Target, UPF0147 protein JW754_03795: MTDKVKEAIELLEGILNDRGVPRNIKSSIEESMSTLNDPEESENVKLSTVISILDDASNDPNISLYARTKMWDVVSKLEELNR

Starting binder, a nanobody: QVQLVESGGGPVEAGGSLRLSCAASGRTDDIKFLAWFRQAPGKEREFLSVLLWSRNRTSIADSVKGRFTMSRDPAKITVYLQMNGLKPEDTAVYYCAAITPEAIYRGFGNEEDLDWGQGTQVTVSS

Here is the predicted structure of the unmutated complex.
């Protein structure tokens, strides 16, 4: 597991542990965690996949501003990581 | 230091529309989030909308959803607030800010952590 993948896992755990994030969003993030832990995937694909999952989840019109912004903060940090 | 300049405010009749602009200058390469707020007389500052610059994603506060829309000009670091169906209760000074996610998490109480513009007055008459 690379340092970038480890950092991504920590960022996602921050969302999973946040009581302000709804349960259906946390399920999507758990799928992202599975991708990050997949030994068969390259780092680039792992990070890009997680960014895509979070970006799609943040488009849900029914989630709170708090939850949407929390996910956007993680997306932004993952984009910097993947550069 | 980021400098933010709001414009486009003014008097407008109820039911009317305005488009506010916020131009960013100075140290702009660290800007990740730009937001609109307003403050009506005697009230606390109210969050209206935020834009994630890198992905051009916006979120609008429930109180103005359906009436207000946030957008950007990618050619310059400028964001807009399109305000439709204006009501007298929309009368306020409107502020642009370069914000951190923590400001949203904390409920927008600590202005010292943000880069604020000077504000633009919107006055809606009935």
């Amino acid at each position: 597991m690379t340092d970038k993948v480890k950092e991504a896992i920590e960022l996602l755990e921050g969302i999973l542990n946040d009581r302000g994030v709804p349960r259906n969003i946390k399920s999507s993030i758990e799928e992202s965690m599975s991708t990050l832990n997949d030994p068969e995937e390259s780092e680039n694909v792992k990070l890009s996949t997680v960014i895509s999952i979070l970006d799609d989840a943040s488009n849900d019109p029914n989630i709170s501003l708090y939850a949407r912004t929390k996910m956007w903060d993680v997306v932004s940090k993952l984009e910097e990581l993947n550069r | 230091q980021v400098q933010l300049v709001e414009s486009g405010g003014g008097p407008v009749e109820a039911g009317g529309s305005l488009r506010l602009s916020c131009a960013a200058s100075g140290r702009t390469d660290d800007i990740k989030f730009l937001a609109w707020f307003r403050q009506a007389p005697g009230k606390e500052r109210e969050f209206l909308s935020v834009l994630l610059w890198s992905r051009n994603r916006t979120s609008i506060a429930d109180s103005v959803k359906g009436r207000f829309t946030m957008s950007r000009d990618p050619a310059k670091i400028t964001v807009y607030l399109q305000m439709n169906g204006l009501k007298p209760e929309d009368t306020a000074v409107y502020y642009c800010a370069a914000i951190t996610p923590e400001a949203i998490y904390r409920g927008f109480g600590n202005e010292e952590d943000l880069d604020w513009g000077q504000g633009t007055q919107v006055t809606v008459s009935s």

The site is a mostly helical surface of the target, running from Asp55 to Glu79. It combines nonpolar and aromatic side chains, including Leu65, Tyr66, Trp72 and Val75, with the acidic Asp55, Asp73 and Glu79. Residues are numbered sequentially along each chain, not by an antibody scheme. All structures here are models, and their effects on binding are estimates that no experiment has tested. Each variant is compared with the parent, the best design up to that point.

Were the binder to carry Y105N in CDR3, how would it fare against the target?

Prediction: Likely on par with the parent. Tyr105 rests against the target's Tyr66 and Thr69, whereas asparagine makes no lasting contact. The ring appears to contribute little, and the parent stays.

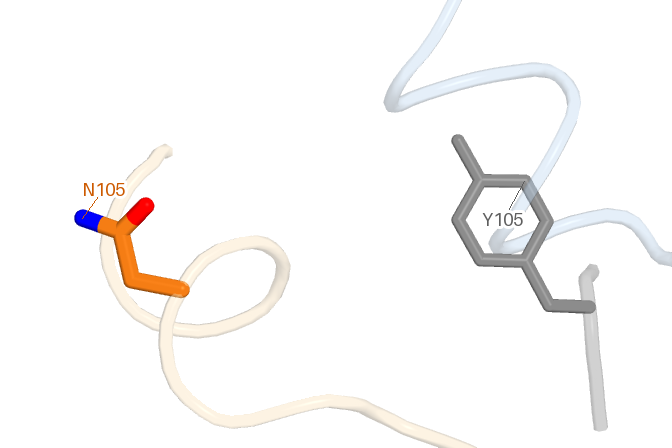
Y105N, with no target residue near enough to draw; close-ups show the old side chain in gray, the new in orange and target residues in blue. The close-ups each come from a single predicted structure, whose polar contacts are dashed; the discussion ignores those that don't recur across predictions.

How does the CDR1 variant K32F compare with the parent in affinity?

Prediction: It falls far short. Lys32 forms a salt bridge with the target's Glu80, which an uncharged ring cannot do. That loss may matter, but the variant cannot be placed reliably on the target, so its contacts are unknown.

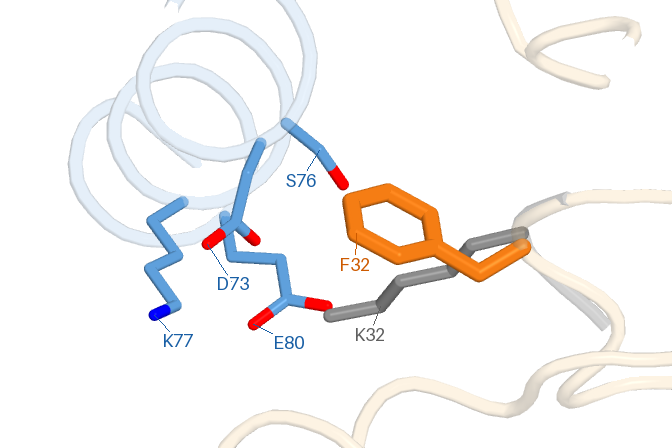
K32F laid onto the parent's pose, beside target Asp73, Ser76, Lys77 and Glu80.

What would R57K, in CDR2, do to the strength of binding?

Prediction: Probably nothing. Like arginine, lysine pairs with the target's Asp55, hydrogen-bonds to Asn59 and lies against Trp72. Either long, positive side chain seems to serve, and Arg57 remains.

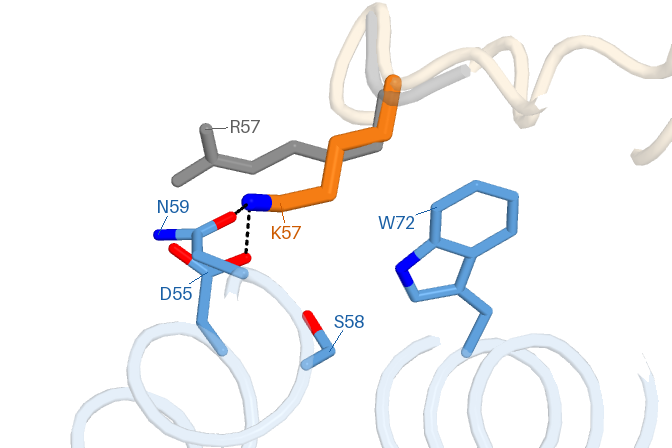
R57K with target Asp55, Ser58, Asn59 and Trp72.

If the CDR3 variant P101V were built, would it beat the parent?

Prediction: Probably not; they would be even. Pro101 touches the target's Asp73, and valine does not. Elsewhere, binder Val50 gains contact with target Trp72 and binder Ile99 with target Leu65, while binder Ile104 leaves target Thr69. These changes may offset one another, and proline stays.

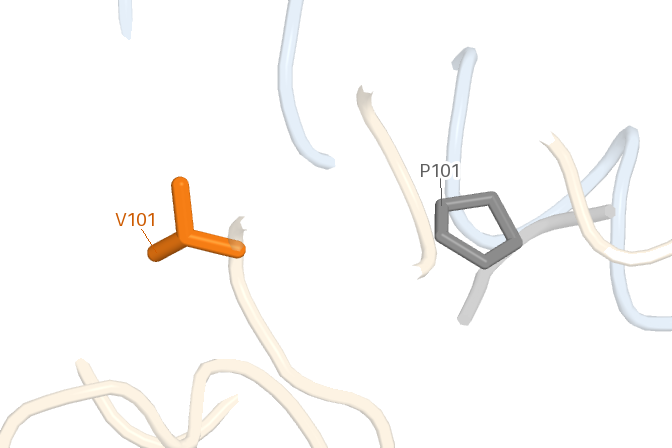
P101V, with no target residue in drawing range.

Will F33Y, in CDR1, let the binder engage the target more strongly?

Prediction: No, much less strongly. Phe33 packs against the target's Trp72, and with tyrosine no dependable pose emerges. The only addition is a hydroxyl, which may lack room or a hydrogen-bonding partner there.

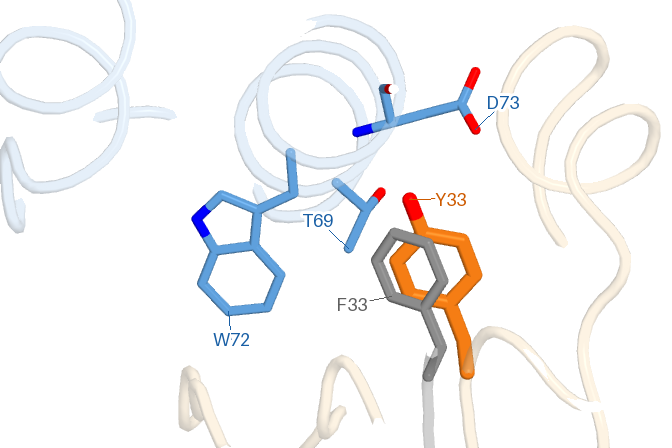
F33Y with target Thr69, Trp72 and Asp73.

How would a binder carrying I104Y in CDR3 fare?

Prediction: Likely far worse than the parent. Ile104 sits against the target's Leu65 and Thr69. The tyrosine variant has no reliable placement, perhaps because a large, rigid ring fits poorly against this stretch of helix.

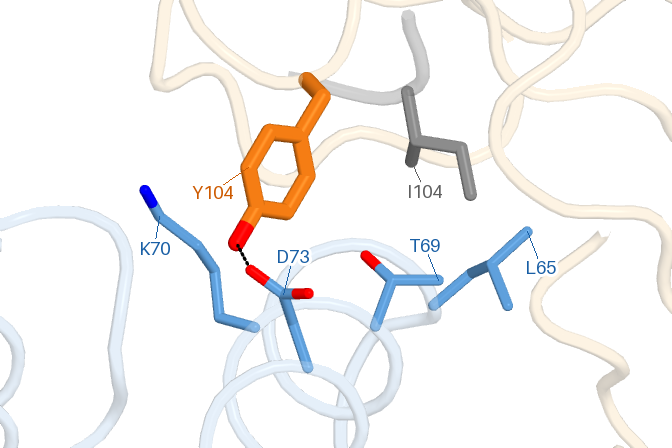
I104Y with target Leu65, Thr69, Lys70 and Asp73.

How does I104L, at the same position, compare with the parent in affinity?

Prediction: It outperforms the parent. Leucine gives up the target's Leu65, keeps Thr69 and reaches Tyr66 and Asp73, with a backbone hydrogen bond to Tyr66. Moving the branch one carbon outward seems to improve the fit without adding bulk. Binder Val50 also meets target Trp72, and binder Arg55 hydrogen-bonds to the backbone of target Ser76, though binder Lys32 comes near the like-charged target Lys77. I104L is carried forward in the new parent.

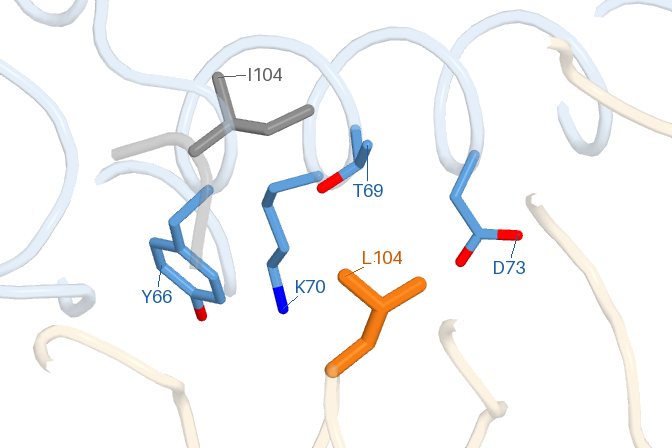
I104L with target Tyr66, Thr69, Lys70 and Asp73.

What effect on binding would be expected from G107T in CDR3?

Prediction: Probably a large weakening. Gly107 only grazes the target's Tyr66, and threonine makes no stable contact. Other links disappear: binder Lys32 with target Asp73, binder Arg55 with target Glu80, and binder Arg57 with target Ser58. The loop may depend on a backbone shape that glycine adopts most easily.

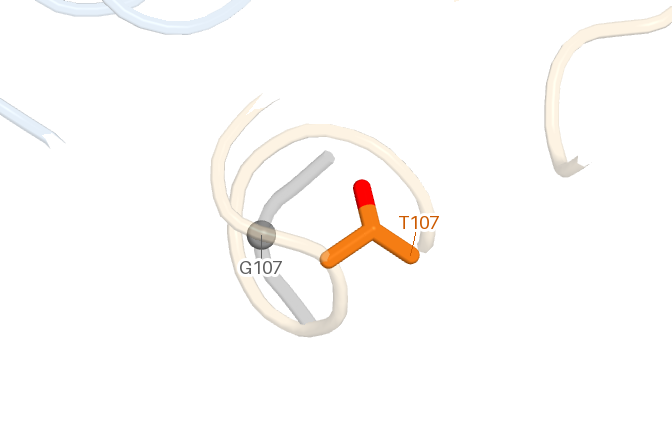
G107T, with no target residue close enough to show.

Would F33Y, made now alongside Leu104, beat the parent?

Prediction: Probably not; it would fall far short. In this parent, Phe33 lies against the target's Thr69 as well as Trp72. Tyrosine again leaves the pose uncertain, suggesting that the hydroxyl is unwelcome in either background.

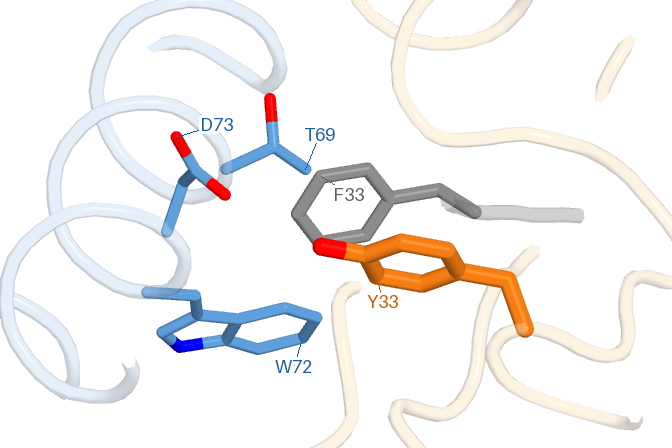
F33Y in the Leu104 binder, with target Thr69, Trp72 and Asp73.

Will the CDR3 mutation F108M give the binder a stronger hold?

Prediction: No, a much weaker one. Phe108 covers the target's Leu65 and Tyr66, while methionine keeps only Tyr66. Binder Ile99 also loses Leu65, and binder Arg55 loses its bonds to target Ser76 and Glu80. A flexible chain seems a poor substitute for a broad ring on this nonpolar patch.

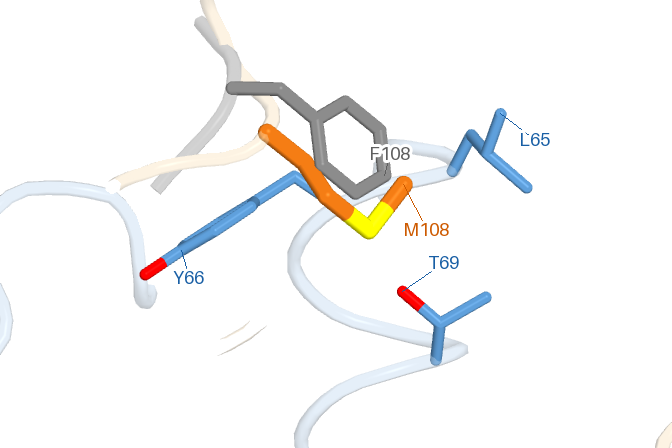
F108M with target Leu65, Tyr66 and Thr69.

Were the binder to carry L104F, how would it fare?

Prediction: Likely far worse than the parent. Phenylalanine keeps the target's Thr69 and Asp73, but its packing and backbone hydrogen bond move from Tyr66 to Lys70. Binder Lys32 draws away from target Asp73 and Lys77, and binder Ile99 from target Leu65. Together with the tyrosine result, this suggests an aromatic ring is too bulky here.

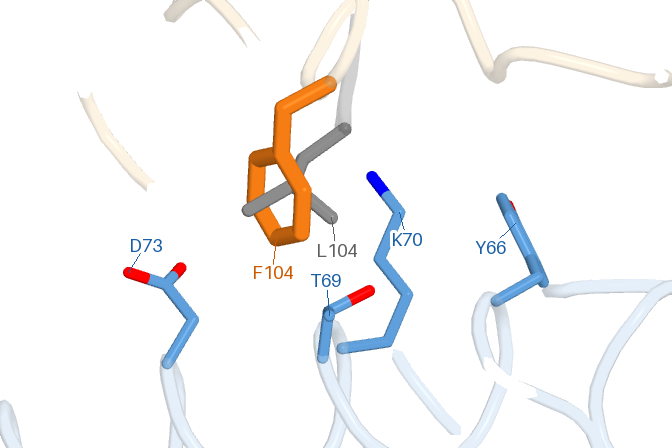
L104F with target Tyr66, Thr69, Lys70 and Asp73.

How does the affinity of the G107R variant compare with the parent's?

Prediction: It falls far short. Arginine loses glycine's faint touch on the target's Tyr66, finds no steady partner, and the binder shifts. Binder Phe33 gains target Asp73, but binder Phe37 comes off target Leu65 and binder Val50 off target Trp72. As with threonine, adding a side chain may distort the loop.

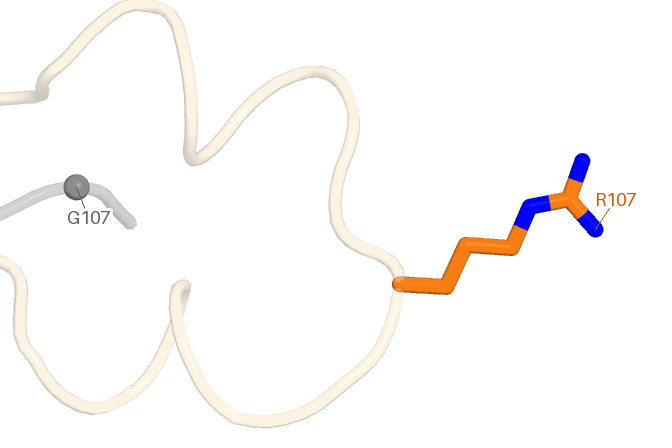
G107R, with no target residue near enough to appear.

What would R57Y do to binding?

Prediction: Probably weaken it greatly. In this parent, Arg57 pairs with the target's Asp55, hydrogen-bonds to Ser58 and Asn59, and leans on Trp72. Tyrosine yields no trustworthy pose. It lacks the charge that arginine and lysine share, and its ring may also fit badly.

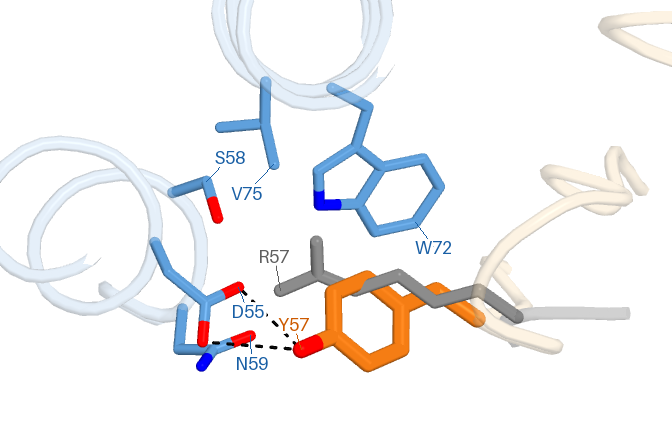
R57Y with target Asp55, Ser58, Asn59, Trp72 and Val75.

Assuming Y105S were built, would it beat the parent?

Prediction: Probably not; they would be even. Tyr105 has no persistent target contact in this parent, and neither does serine. Binder Arg55 loses its salt bridge to target Glu80, at no apparent cost. Position 105 again looks tolerant, and tyrosine stays.

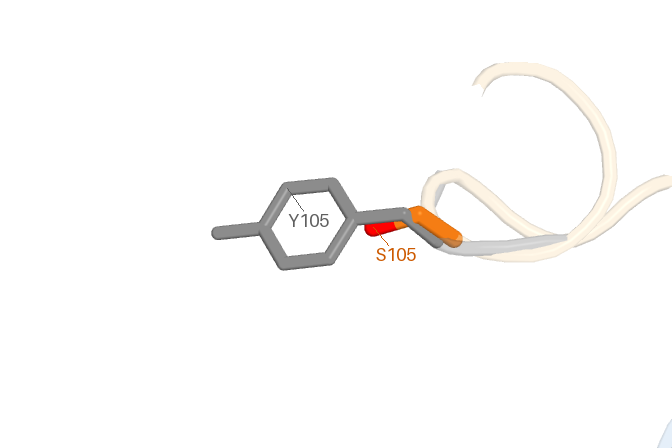
Y105S, with no target residue in drawing range.

Will L52W, in CDR2, let the binder engage the target more strongly?

Prediction: Yes, more strongly. Leu52 reaches only the target's Trp72, while tryptophan extends across Trp72, Val75 and Ser76. The larger ring plausibly buries more of this helix face. Binder Arg55 gives up its hydrogen bonds to target Ser76, but binder Lys32 no longer sits near target Lys77, which may ease repulsion. L52W joins I104L in the new parent.

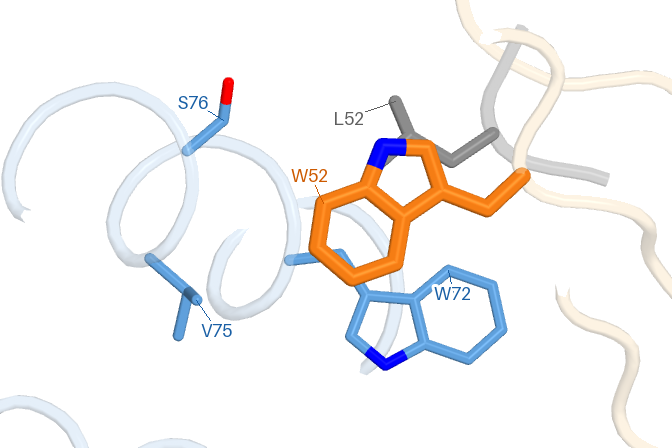
L52W with target Trp72, Val75 and Ser76.

How would the binder fare with G109K in CDR3?

Prediction: Likely on par with the parent. Gly109 has no regular contact with the target, and lysine merely brushes its Arg19 and Gly20, outside the main site. So light a touch seems to add nothing, and glycine stays.

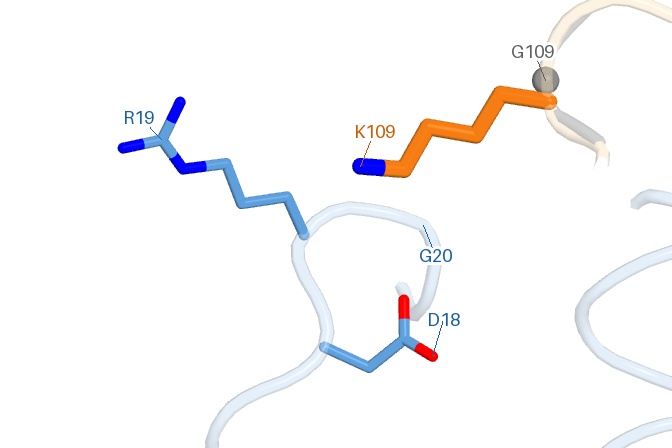
G109K with target Asp18, Arg19 and Gly20.

How does the CDR2 variant R55L compare with the parent in affinity?

Prediction: It falls far short. Arg55 forms a salt bridge with the target's Glu79, while the shorter, uncharged leucine holds no contact. This charge pair appears to be an important anchor.

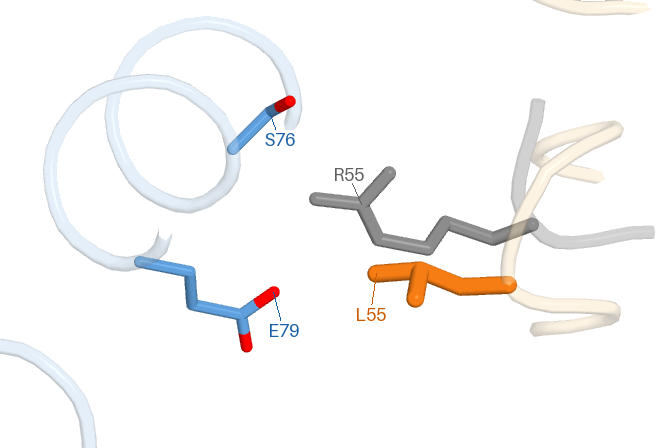
R55L with target Ser76 and Glu79.

What would R57L do to the strength of binding?

Prediction: Probably weaken it. Leucine packs against the target's Trp72 but gives up arginine's salt bridge to Asp55 and hydrogen bond to Asn59. Since lysine is tolerated and tyrosine is not, positive charge seems to matter more here than nonpolar contact. Arg57 stays.

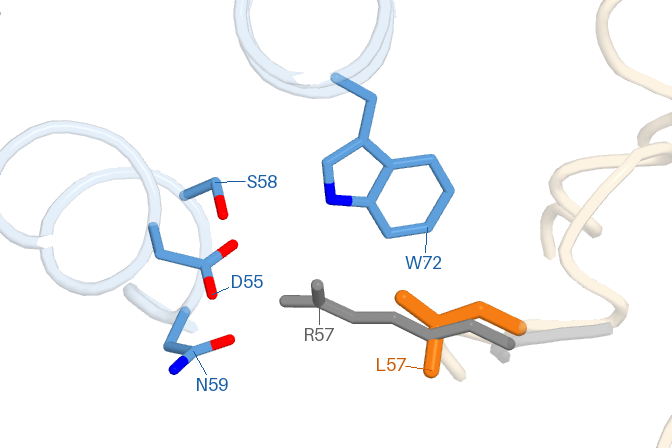
R57L with target Asp55, Ser58, Asn59 and Trp72.

The best design overall carries I104L and L52W. It is predicted to bind far better than the starting nanobody, with moderate confidence in its modeled interface.

Final binder: QVQLVESGGGPVEAGGSLRLSCAASGRTDDIKFLAWFRQAPGKEREFLSVLWWSRNRTSIADSVKGRFTMSRDPAKITVYLQMNGLKPEDTAVYYCAAITPEALYRGFGNEEDLDWGQGTQVTVSS

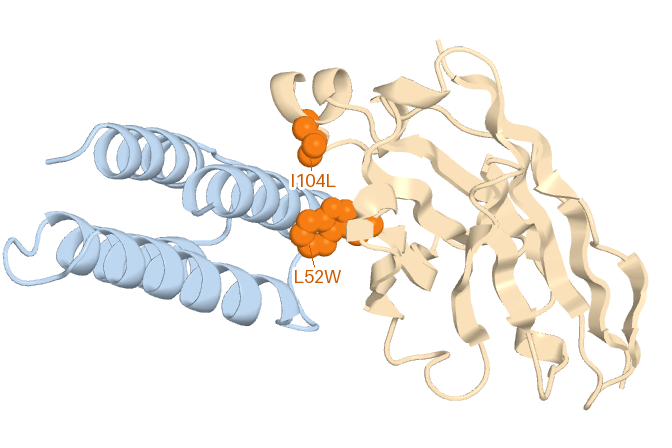
The whole final complex, with the target in pale blue, the binder in pale orange and the side chains that differ from the start as orange spheres.

What does this target want from a binder?

The predictions favor a closely fitted nonpolar center with positive charges around it. On the binder, tryptophan suits position 52, spanning the target's Trp72, Val75 and Ser76. Leucine suits 104, against target Tyr66, Thr69 and Asp73. Phenylalanine is preferred at 33, over target Thr69 and Trp72, and at 108, over target Leu65 and Tyr66. Binder Phe37, Phe47, Val50 and Ile99 also surround target Leu65, and binder Ser59 meets target Arg68 and Trp72, though no mutation probes them.

The target's acidic residues appear to want positive partners: binder Lys32 for Asp73, binder Arg55 for Glu79, and arginine or lysine at binder position 57 for Asp55. The models argue against removing those charges, putting an aromatic ring at 104, adding a hydroxyl at 33, trading the ring at 108 for methionine, or replacing Gly107. Binder positions 101, 105 and 109 accept the mutations tried, with no predicted gain.